Student: The target is a TfoX N-terminal domain-containing protein from Rhodobacterales: MRTQADIRAILERLAEAEPDLTVKGKKTPYLAVNGNMFAFIDPEAALCLRFAEADRAALAAQFGVGPVMQYGAVMRGYVALPSAVISDDARLTELFARCVDRARALKPKPTER

The starting antibody Fv is: VH: QVQLQESGPGLVAPSQSLSITCTVSGFSLDDDDVNWVRQPPGKGLEWLGMIFFWGEIAYNSALKSRLSISKDNSKSQVFLKMNSLHTDDTARYYCARSELIRMDYWGQGTTLTVSS VL: DIVLTQSPASLSASVGETVTITCRASGNVGNNFAWYQQKQGKSPQLLVYSVSKLADGVPSRFSGSGSGTQYSLKINSLQPEDFGSYYCQHASANSNTFGGGTKLEIK

Predicted starting complex, target first:
Amino acid sequence: MRTQADIRAILERLAEAEPDLTVKGKKTPYLAVNGNMFAFIDPEAALCLRFAEADRAALAAQFGVGPVMQYGAVMRGYVALPSAVISDDARLTELFARCVDRARALKPKPTER
Amino acid sequence: QVQLQESGPGLVAPSQSLSITCTVSGFSLDDDDVNWVRQPPGKGLEWLGMIFFWGEIAYNSALKSRLSISKDNSKSQVFLKMNSLHTDDTARYYCARSELIRMDYWGQGTTLTVSS
Amino acid sequence: DIVLTQSPASLSASVGETVTITCRASGNVGNNFAWYQQKQGKSPQLLVYSVSKLADGVPSRFSGSGSGTQYSLKINSLQPEDFGSYYCQHASANSNTFGGGTKLEIK
């Protein structure tokens, strides 16, 4: 059974392979690019990644998972990765790259002073 | 110990812009969200907007065209800017931390008077 | 956008009485519902969250309830320090708003 710290280490390794990504937060470890969050680890140690809606729906169906819920609402675009996917390095790396590519294509959100 | 402190100009003329700073301590802006709420004299609370710990911003839709929220995590500061001020914008302005959307810690607020 | 209609707008009651303040939502808000107390001249303070959970330090004479579109705050055995204003709030990732407030005056 993986802990939040175990999943954080995995997310840090994935982020290290990408330019300018640093895992932030202690309560909710996350990745964002240009103010758009695309990955986080929930309190139950689930790694949640954000995709375009068609991809989200296909992946959720493939994994047999329901919607990701946070802040009292459905987290649009997110899929919680099952343990089998976390253990499959090639599959995990491919999914992470897809969510990063989507996130980098989004319009920047204001985060400046 | 969680604390929030607002600081602002106090008095501003109509049509000018407001800038208020919220300085926080006892928590990280990478972990908790910060909200802006105002209260006109003798009236109720109005939510203005918030900045999530990851940097996304949500605004009150009625005021969105005039509002800008930002933060500087390294300085532990959150900023509210409001353009095109009216006398109706006279209010006490609060910043408040939220955890899972609920506002559990509030600053003392700072009063803005918009007057000619 | 969700609109919260809070009633009554004002209420007078004696120490020791039980009072109930209500809040109606224009749509289903589920568990994304809180109550705040604001004493005169002070900042608001979180009282109840997730419909019925008391914030730290809040006396057990306060209780929240409701579901769907109908929510209530009940104060049993009203005390002099309960004087002030009360606000309901709905907050989710997509919506954040306060009710109009209820001013509670103690006789």
């Amino acid at each position: 059974m993986r802990t939040q710290a175990d999943i954080r280490a995995i997310l840090e390794r994935l982020a290290e392979a990408e330019p300018d990504l640093t895992v932030k937060g202690k309560k909710t470890p996350y990745l964002a690019v240009n103010g758009n969050m695309f990955a986080f680890i929930d309190p139950e140690a689930a790694l949640c990644l954000r995709f375009a809606e068609a991809d989200r729906a296909a992946l959720a169906a493939q994994f047999g998972v329901g919607p990701v819920m946070q802040y009292g609402a459905v987290m649009r675009g997110y899929v919680a990765l099952p343990s089998a996917v976390i253990s499959d390095d090639a599959r995990l790396t491919e999914l992470f790259a897809r969510c990063v590519d989507r996130a980098r294509a989004l319009k920047p959100k204001p985060t400046e002073r | 110990q969680v604390q929030l402190q607002e600081s602002g100009p106090g008095l501003v003329a109509p049509s000018q812009s407001l800038s208020i700073t919220c300085t926080v301590s006892g928590f990280s802006l990478d972990d908790d969200d910060v909200n802006w709420v105002r209260q006109p004299p003798g009236k109720g609370l109005e939510w203005l907007g918030m900045i999530f710990f990851w940097g996304e911003i949500a605004y009150n839709s009625a005021l969105k065209s005039r509002l800008s929220i930002s933060k500087d995590n390294s300085k532990s500061q959150v900023f509210l800017k409001m353009n095109s001020l009216h006398t109706d914008d006279t209010a006490r302005y609060y910043c408040a931390r939220s955890e899972l959307i609920r506002m559990d810690y509030w600053g003392q607020g700072t009063t803005l008077t918009v007057s000619s | 956008d969700i609109v919260l209609t809070q009633s009554p707008a004002s209420l007078s009651a004696s120490v020791g009485e039980t009072v109930t303040i209500t809040c109606r939502a224009s749509g289903n808000v589920g568990n994304n519902f809180a109550w705040y107390q604001q004493k005169q001249g002070k900042s608001p303070q979180l009282l109840v969250y997730s419909v019925s959970k008391l914030a730290d330090g809040v006396p057990s004479r306060f209780s929240g309830s409701g579901s769907g579109t109908q929510y209530s705050l009940k104060i049993n055995s009203l005390q002099p320090e309960d004087f002030g204003s009360y606000y309901c709030q709905h907050a989710s990732a997509n919506s954040n708003t306060f009710g109009g407030g209820t001013k509670l005056e103690i006789k």

How does it sit?

Tutor: All structures and outcomes here are computed predictions, not measurements. Numbering runs sequentially along the heavy chain (HC) and light chain (LC). HC CDR1 meets the target's Lys24 to Lys27 loop, while CDR2 rests on target strand residues Tyr30 and Met37 and reaches Lys109. Both chains contact target Tyr71.

Student: What happens with HC Asp30 to Arg, Asp33 to Gly, Trp54 to Phe and Arg97 to Gly?

Tutor: The design scores far below the start, with no reliable pose. HC Asp30 and Asp33 originally hydrogen-bond to target Tyr30 and Tyr71, respectively. HC Trp54 covers both and target Met37, which the smaller Phe may not manage.

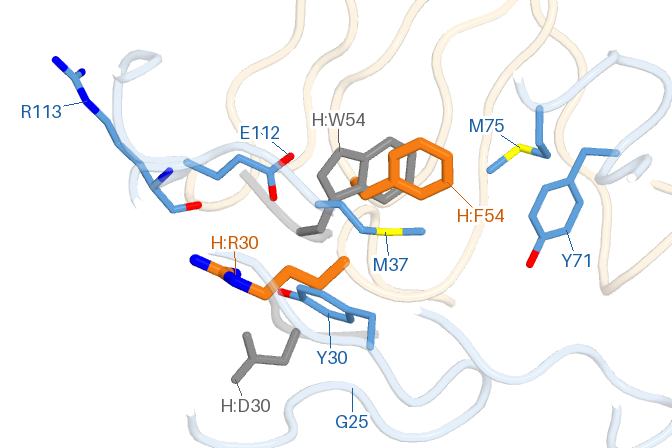
HC Trp54 to Phe and Asp30 to Arg near target Tyr30 and Met37, with old side chains gray, new ones orange and target residues blue. Here and below, any dashes link polar atoms that lie close in one sampled model; the text counts only contacts that most of the models share.

Student: And HC Asp30 to Asn, Phe53 to Gln and Leu100 to Tyr, with LC Ser92 to Asp?

Tutor: Predicted affinity is much lower, and the placement is uncertain. HC Phe53 normally lies against target Thr28 and Tyr30, and polar Gln may replace that flat surface poorly.

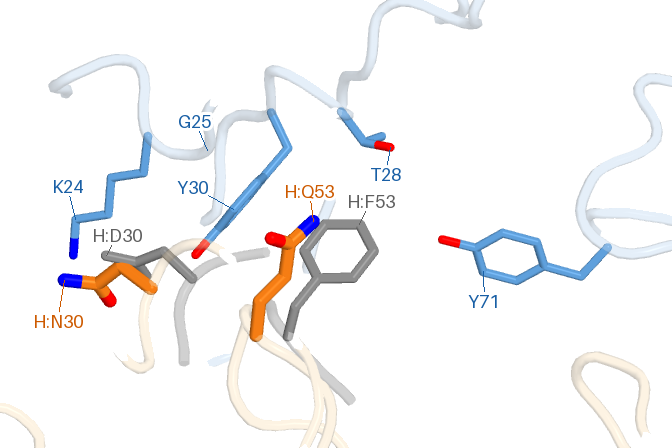
HC Phe53 to Gln and Asp30 to Asn near target Thr28 and Tyr30.

Student: What about HC Asp31 to Glu and Phe53 to Leu?

Tutor: The modelled interface deteriorates sharply, leaving no trustworthy pose. HC Asp31 hydrogen-bonds to the backbone of target Lys26 and Lys27. Glu keeps the charge and Leu the hydrophobicity, so length or shape probably matters.

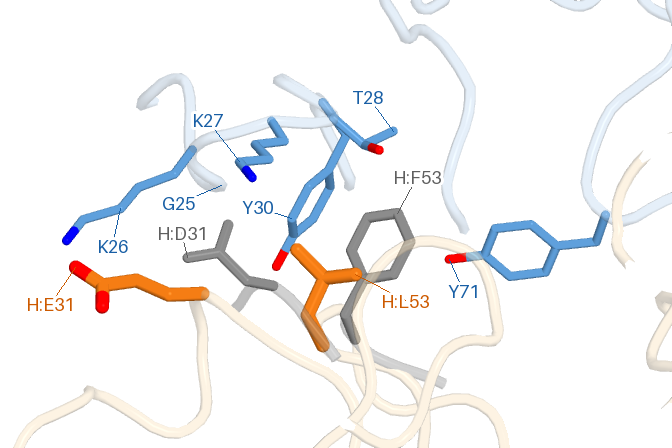
HC Phe53 to Leu and Asp31 to Glu near target Lys26, Lys27 and Tyr30.

Student: Take HC Asp30 to Phe, Phe52 to Ile, Phe53 to Asn and Ile101 to Asp.

Tutor: That is far inferior by the score, without a dependable pose. HC Phe52 and Ile101 flank target Tyr71, so these substitutions may disturb the packing around both target tyrosines.

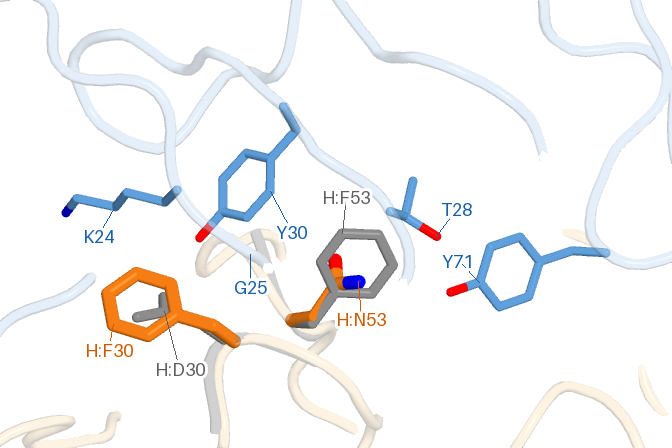
HC Asp30 to Phe and Phe53 to Asn, overlaid on the earlier pose near target Lys24 and Tyr30.

Student: How about HC Asp32 to Tyr and Leu100 to Asn?

Tutor: This is predicted to bind much better and becomes the current lead. HC position 32 trades its salt bridge with target Lys27 for ring packing, while HC Glu99 still pairs with that lysine. The ring plausibly suits lysine's hydrocarbon stem, though neither substitution is tested alone. HC position 100 only grazes target Tyr71, before and after.

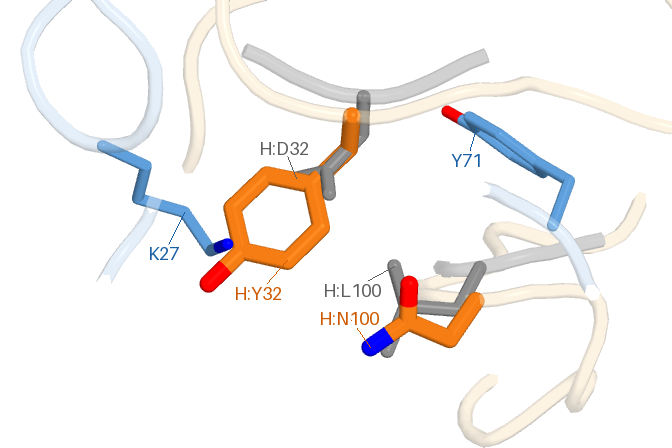
HC Asp32 to Tyr and Leu100 to Asn near target Lys27 and Tyr71.

Student: From there, HC Asp33 to Tyr, Trp54 to Val and Glu56 to Gln, with LC Asn94 to Gln?

Tutor: It scores far below the current lead and has no clear placement. Val lacks the breadth of HC Trp54, and neutral Gln cannot reproduce HC Glu56's salt bridge to target Lys109.

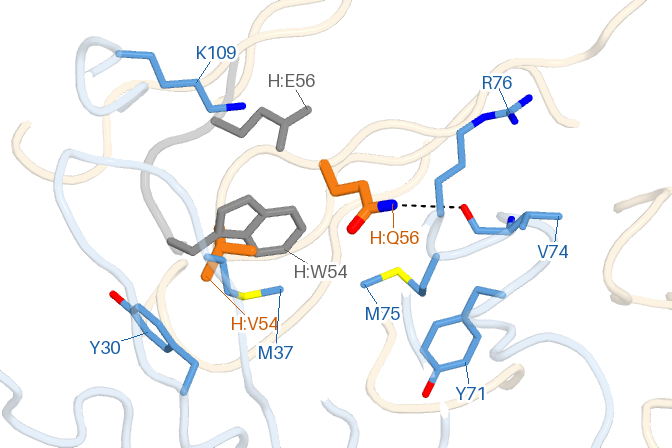
HC Trp54 to Val and Glu56 to Gln near target Tyr30, Met37 and Lys109.

Student: Consider HC Ala58 to Ser, Asn100 to Gly and Ile101 to Val, with LC Asn32 to Gln.

Tutor: Predicted affinity is lower. LC Gln32 gains a hydrogen bond to target Tyr71's backbone, but HC Asp33, Phe52 and the shortened residue 101 lose their hold on that tyrosine, which probably outweighs the gain.

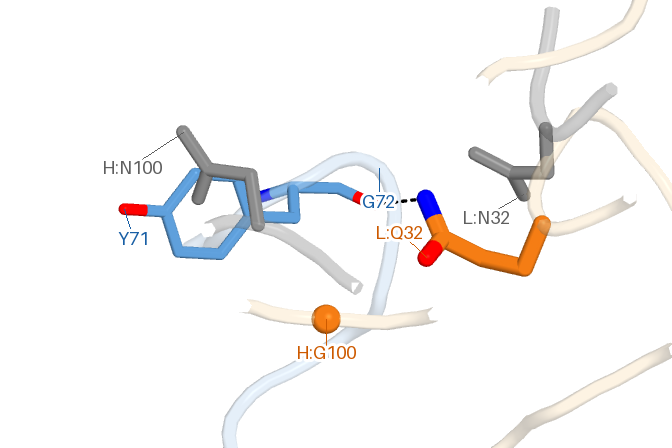
LC Asn32 to Gln and HC Asn100 to Gly near target Tyr71 and Gly72.

Student: And HC Asp30 to Glu, Asp31 to Asn and Phe53 to His, with LC Ser92 to Arg?

Tutor: It is predicted to bind far worse, with its pose unresolved. His is aromatic but smaller and more polar than HC Phe53, and Asn removes a negative charge beside target Lys26 and Lys27. Either could contribute.

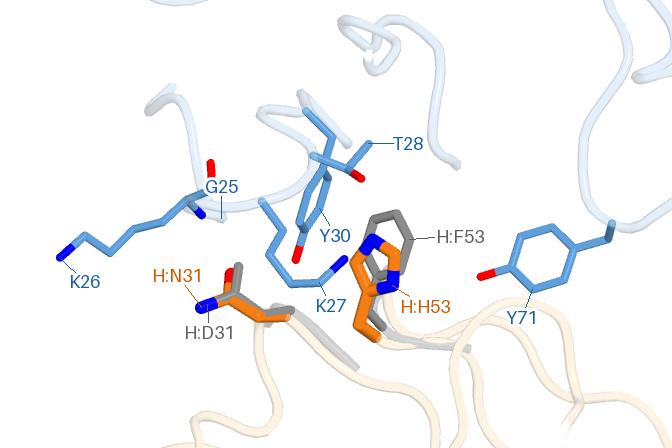
HC Phe53 to His and Asp31 to Asn, overlaid on the earlier pose near target Lys27 and Tyr30.

Student: What of HC Tyr32 to Glu, Phe52 to Trp and Trp54 to Tyr, with LC Ser92 to Trp?

Tutor: The modelled interface deteriorates greatly, and no convincing pose emerges. The ring against target Lys27 is removed, and Tyr may cover target Tyr30 and Met37 less fully than HC Trp54.

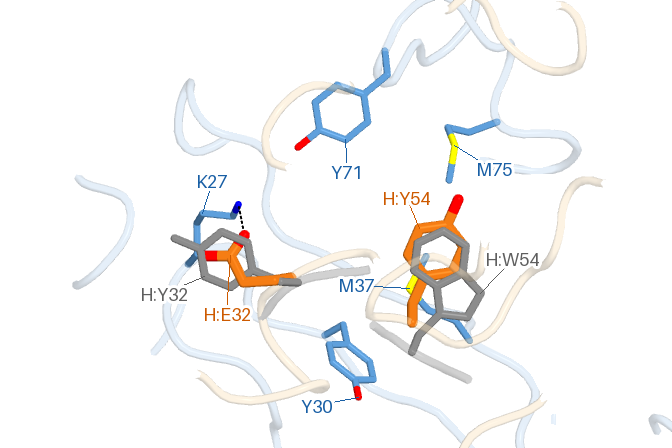
HC Trp54 to Tyr and Tyr32 to Glu near target Lys27, Tyr30 and Met37.

Student: Suppose HC Trp54 to Leu and Glu56 to Tyr.

Tutor: The pair scores far below the current lead and cannot be placed reliably. It gives up both the broad indole ring and the charge facing target Lys109, so their effects cannot be separated.

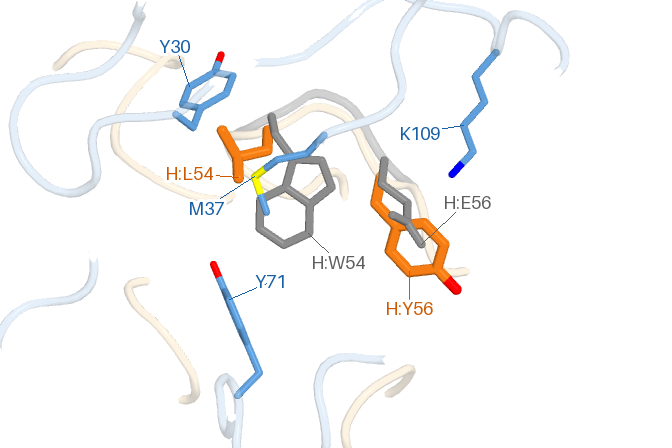
HC Trp54 to Leu and Glu56 to Tyr, overlaid on the earlier pose near target Met37 and Lys109.

Student: What about HC Ser28 to Asp and Ile101 to Thr, with LC Ser92 to Asn and Ala93 to Ile?

Tutor: This design is superior by the score and becomes the current lead. LC Ile93 keeps the backbone hydrogen bond to target Tyr71 and adds packing against target Tyr71, Ala73 and Met75. LC Asn92 also meets target Ala73. That added coverage may offset HC Thr101's lighter touch on the tyrosine. HC Asp28 makes no lasting contact.

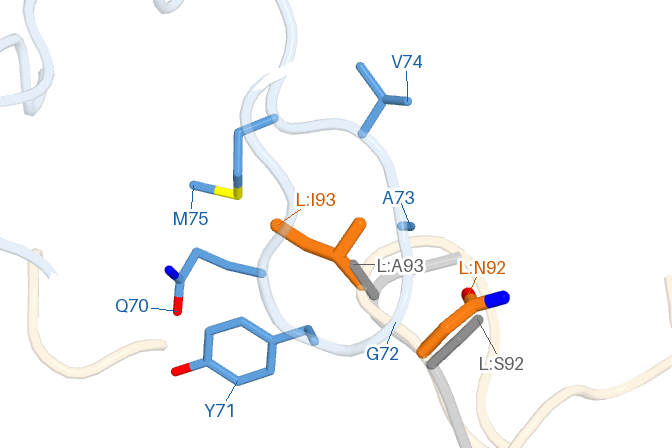
LC Ala93 to Ile and Ser92 to Asn near target Tyr71, Ala73 and Met75.

Student: Then HC Phe52 to Pro and LC Asn94 to Asp?

Tutor: Predicted affinity is lower. HC Pro52 loses the packing on target Tyr71, and LC Asp94 no longer brushes target Ala73. HC Asn100 and Thr101 close in on the tyrosine, apparently without compensating.

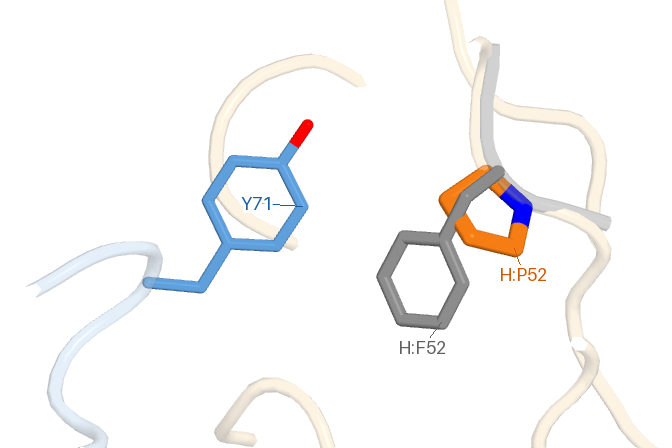
HC Phe52 to Pro near target Tyr71.

Student: And HC Asp31 to Arg, Glu99 to Gln and Asn100 to Leu, with LC Asn92 to Phe?

Tutor: It is predicted to bind worse, in a different pose. HC Leu100 now meets target Glu12, Arg13 and Glu16, and LC Phe92 meets target Asp89 and Thr93. Losing both acidic partners of target Lys27 plausibly drives the move.

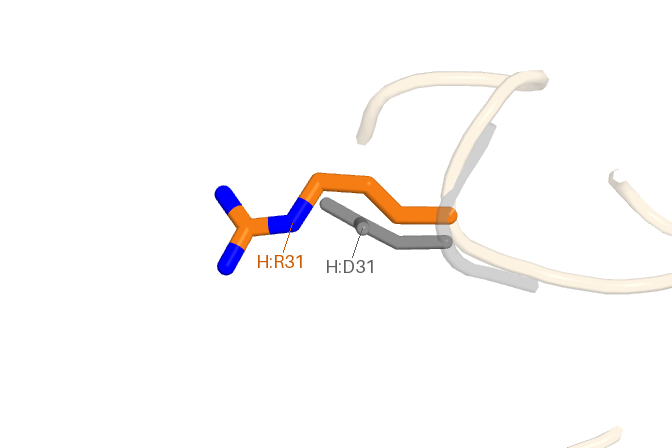
HC Asp31 to Arg, with the old binder overlaid on the new pose and no target residue close enough to draw.

Student: Take HC Asp33 to Phe, Glu99 to Asp and Met103 to Leu, with LC Asn94 to Leu.

Tutor: Predicted affinity is essentially unchanged, so the current lead stays. HC Phe33 packs against target Tyr71 without the former hydrogen bond, and LC Leu94 leans on target Ala73. The shorter HC Asp99 loses the salt bridge to target Lys27, so gains and losses may cancel.

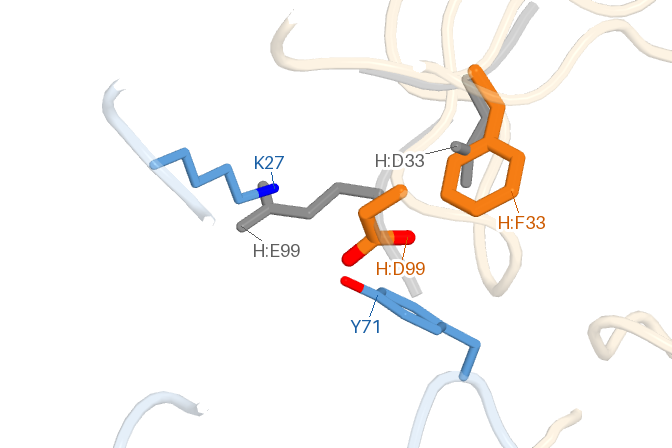
HC Asp33 to Phe and Glu99 to Asp near target Lys27 and Tyr71.

Student: How about HC Asp30 to Thr, Trp54 to Ile, Gly55 to Tyr and Glu99 to Thr?

Tutor: That is far inferior by the score, with no settled pose. Thr cannot form the salt bridge to target Lys27, and Ile probably leaves part of HC Trp54's footprint uncovered.

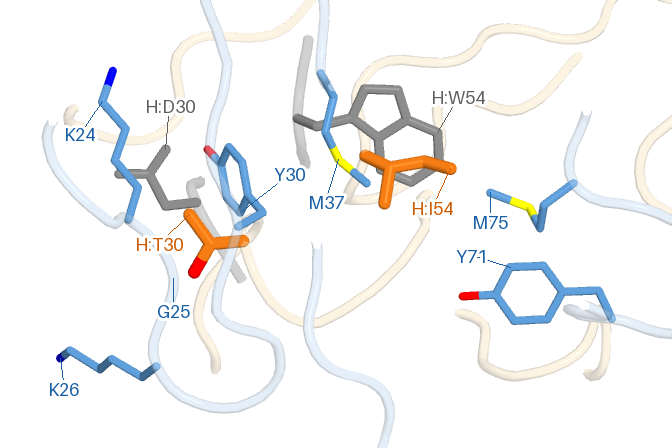
HC Trp54 to Ile and Asp30 to Thr near target Lys24, Tyr30 and Met37.

Student: Consider HC Tyr32 to Asn, Phe53 to Ser and Glu56 to Val, with LC Ala91 to Asn.

Tutor: The modelled interface deteriorates severely, and the pose is doubtful. The HC substitutions remove the rings on target Lys27 and Tyr30 along with the charge paired with target Lys109.

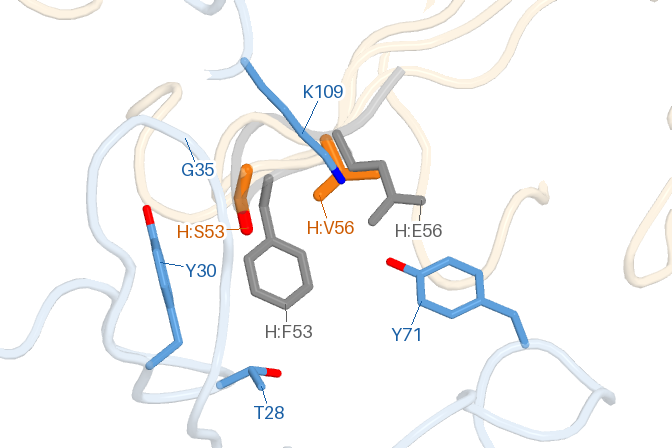
HC Glu56 to Val and Phe53 to Ser, overlaid on the earlier pose near target Tyr30 and Lys109.

Student: What of HC Phe52 to Leu, Phe53 to Tyr and Ile57 to Met, with LC Asn32 to Asp?

Tutor: It scores below the current lead. HC Tyr53 preserves Phe's contacts and adds target Tyr71, which HC Leu52 still touches. LC Ile93 slips off target Met75, but the contacts do not clearly explain the decline.

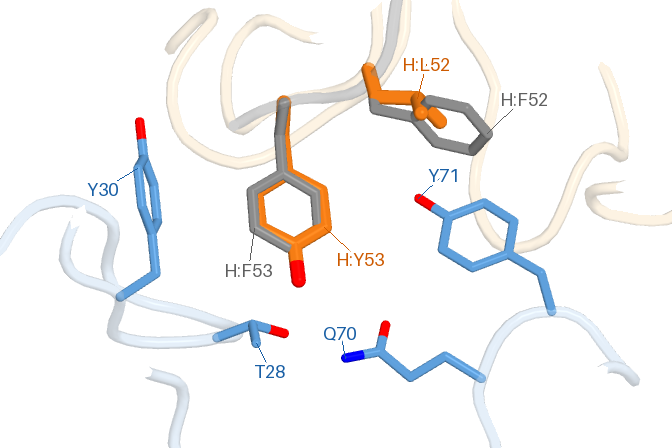
HC Phe53 to Tyr and Phe52 to Leu near target Thr28, Tyr30 and Tyr71.

Student: And HC Asp33 to Phe and Ser98 to Gln, with LC Asn94 to His and Asn96 to Thr?

Tutor: The modelled interface improves, making this the current lead. HC Phe33 again gives up a hydrogen bond and sets a ring against target Tyr71, this time with HC Glu99 retained. HC Phe53 and Thr101 join that packing as Phe52 withdraws. The other substituted residues make little or no contact, so their share is unclear.

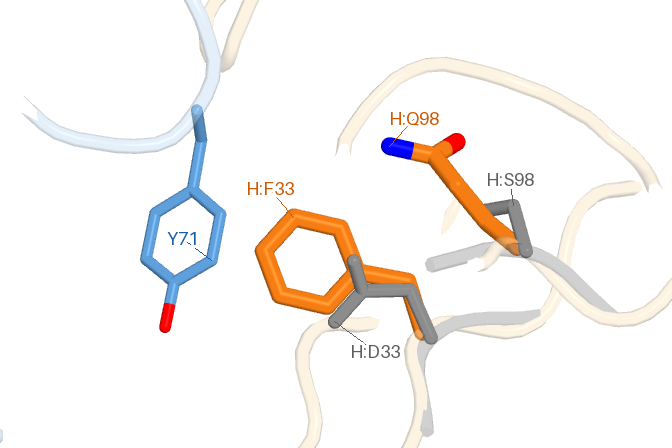
HC Asp33 to Phe and Ser98 to Gln near target Tyr71.

Student: Which design is best overall?

Tutor: That one, which is predicted to bind far better than the start: VH: QVQLQESGPGLVAPSQSLSITCTVSGFDLDDYFVNWVRQPPGKGLEWLGMIFFWGEIAYNSALKSRLSISKDNSKSQVFLKMNSLHTDDTARYYCARQENTRMDYWGQGTTLTVSS VL: DIVLTQSPASLSASVGETVTITCRASGNVGNNFAWYQQKQGKSPQLLVYSVSKLADGVPSRFSGSGSGTQYSLKINSLQPEDFGSYYCQHANIHSTTFGGGTKLEIK

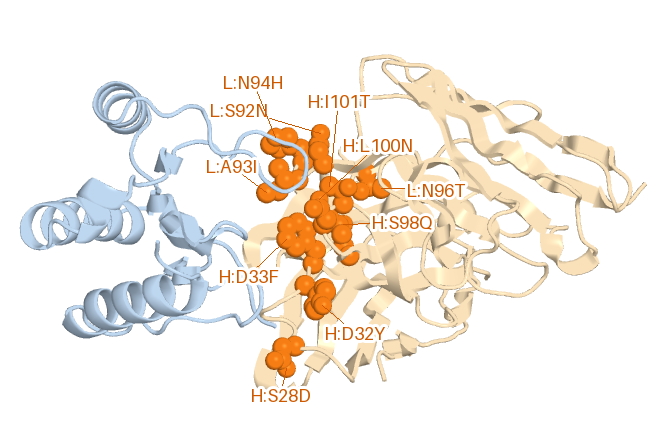
The final complex, with the target pale blue, the binder pale orange and side chains that differ from the start as orange spheres.

Student: What does this target want from a binder?

Tutor: The predictions favor short, acidic HC Asp31 against the backbone of target Lys26 and Lys27, with HC Tyr32's ring and Glu99's longer acid beside Lys27. Target Tyr30 and Met37 suit the large aromatic surface of HC Phe53 and Trp54, flanked by HC Asp30 hydrogen-bonding to Tyr30 and Glu56 pairing with target Lys109. Around target Tyr71 and Met75, they favor hydrophobic packing from HC Phe33 and LC Ile93.

They argue against stripping the acids that face the lysines, and especially against shrinking HC Phe53 or Trp54. Every design that shrinks either loses a reliable pose, although each also carries other substitutions.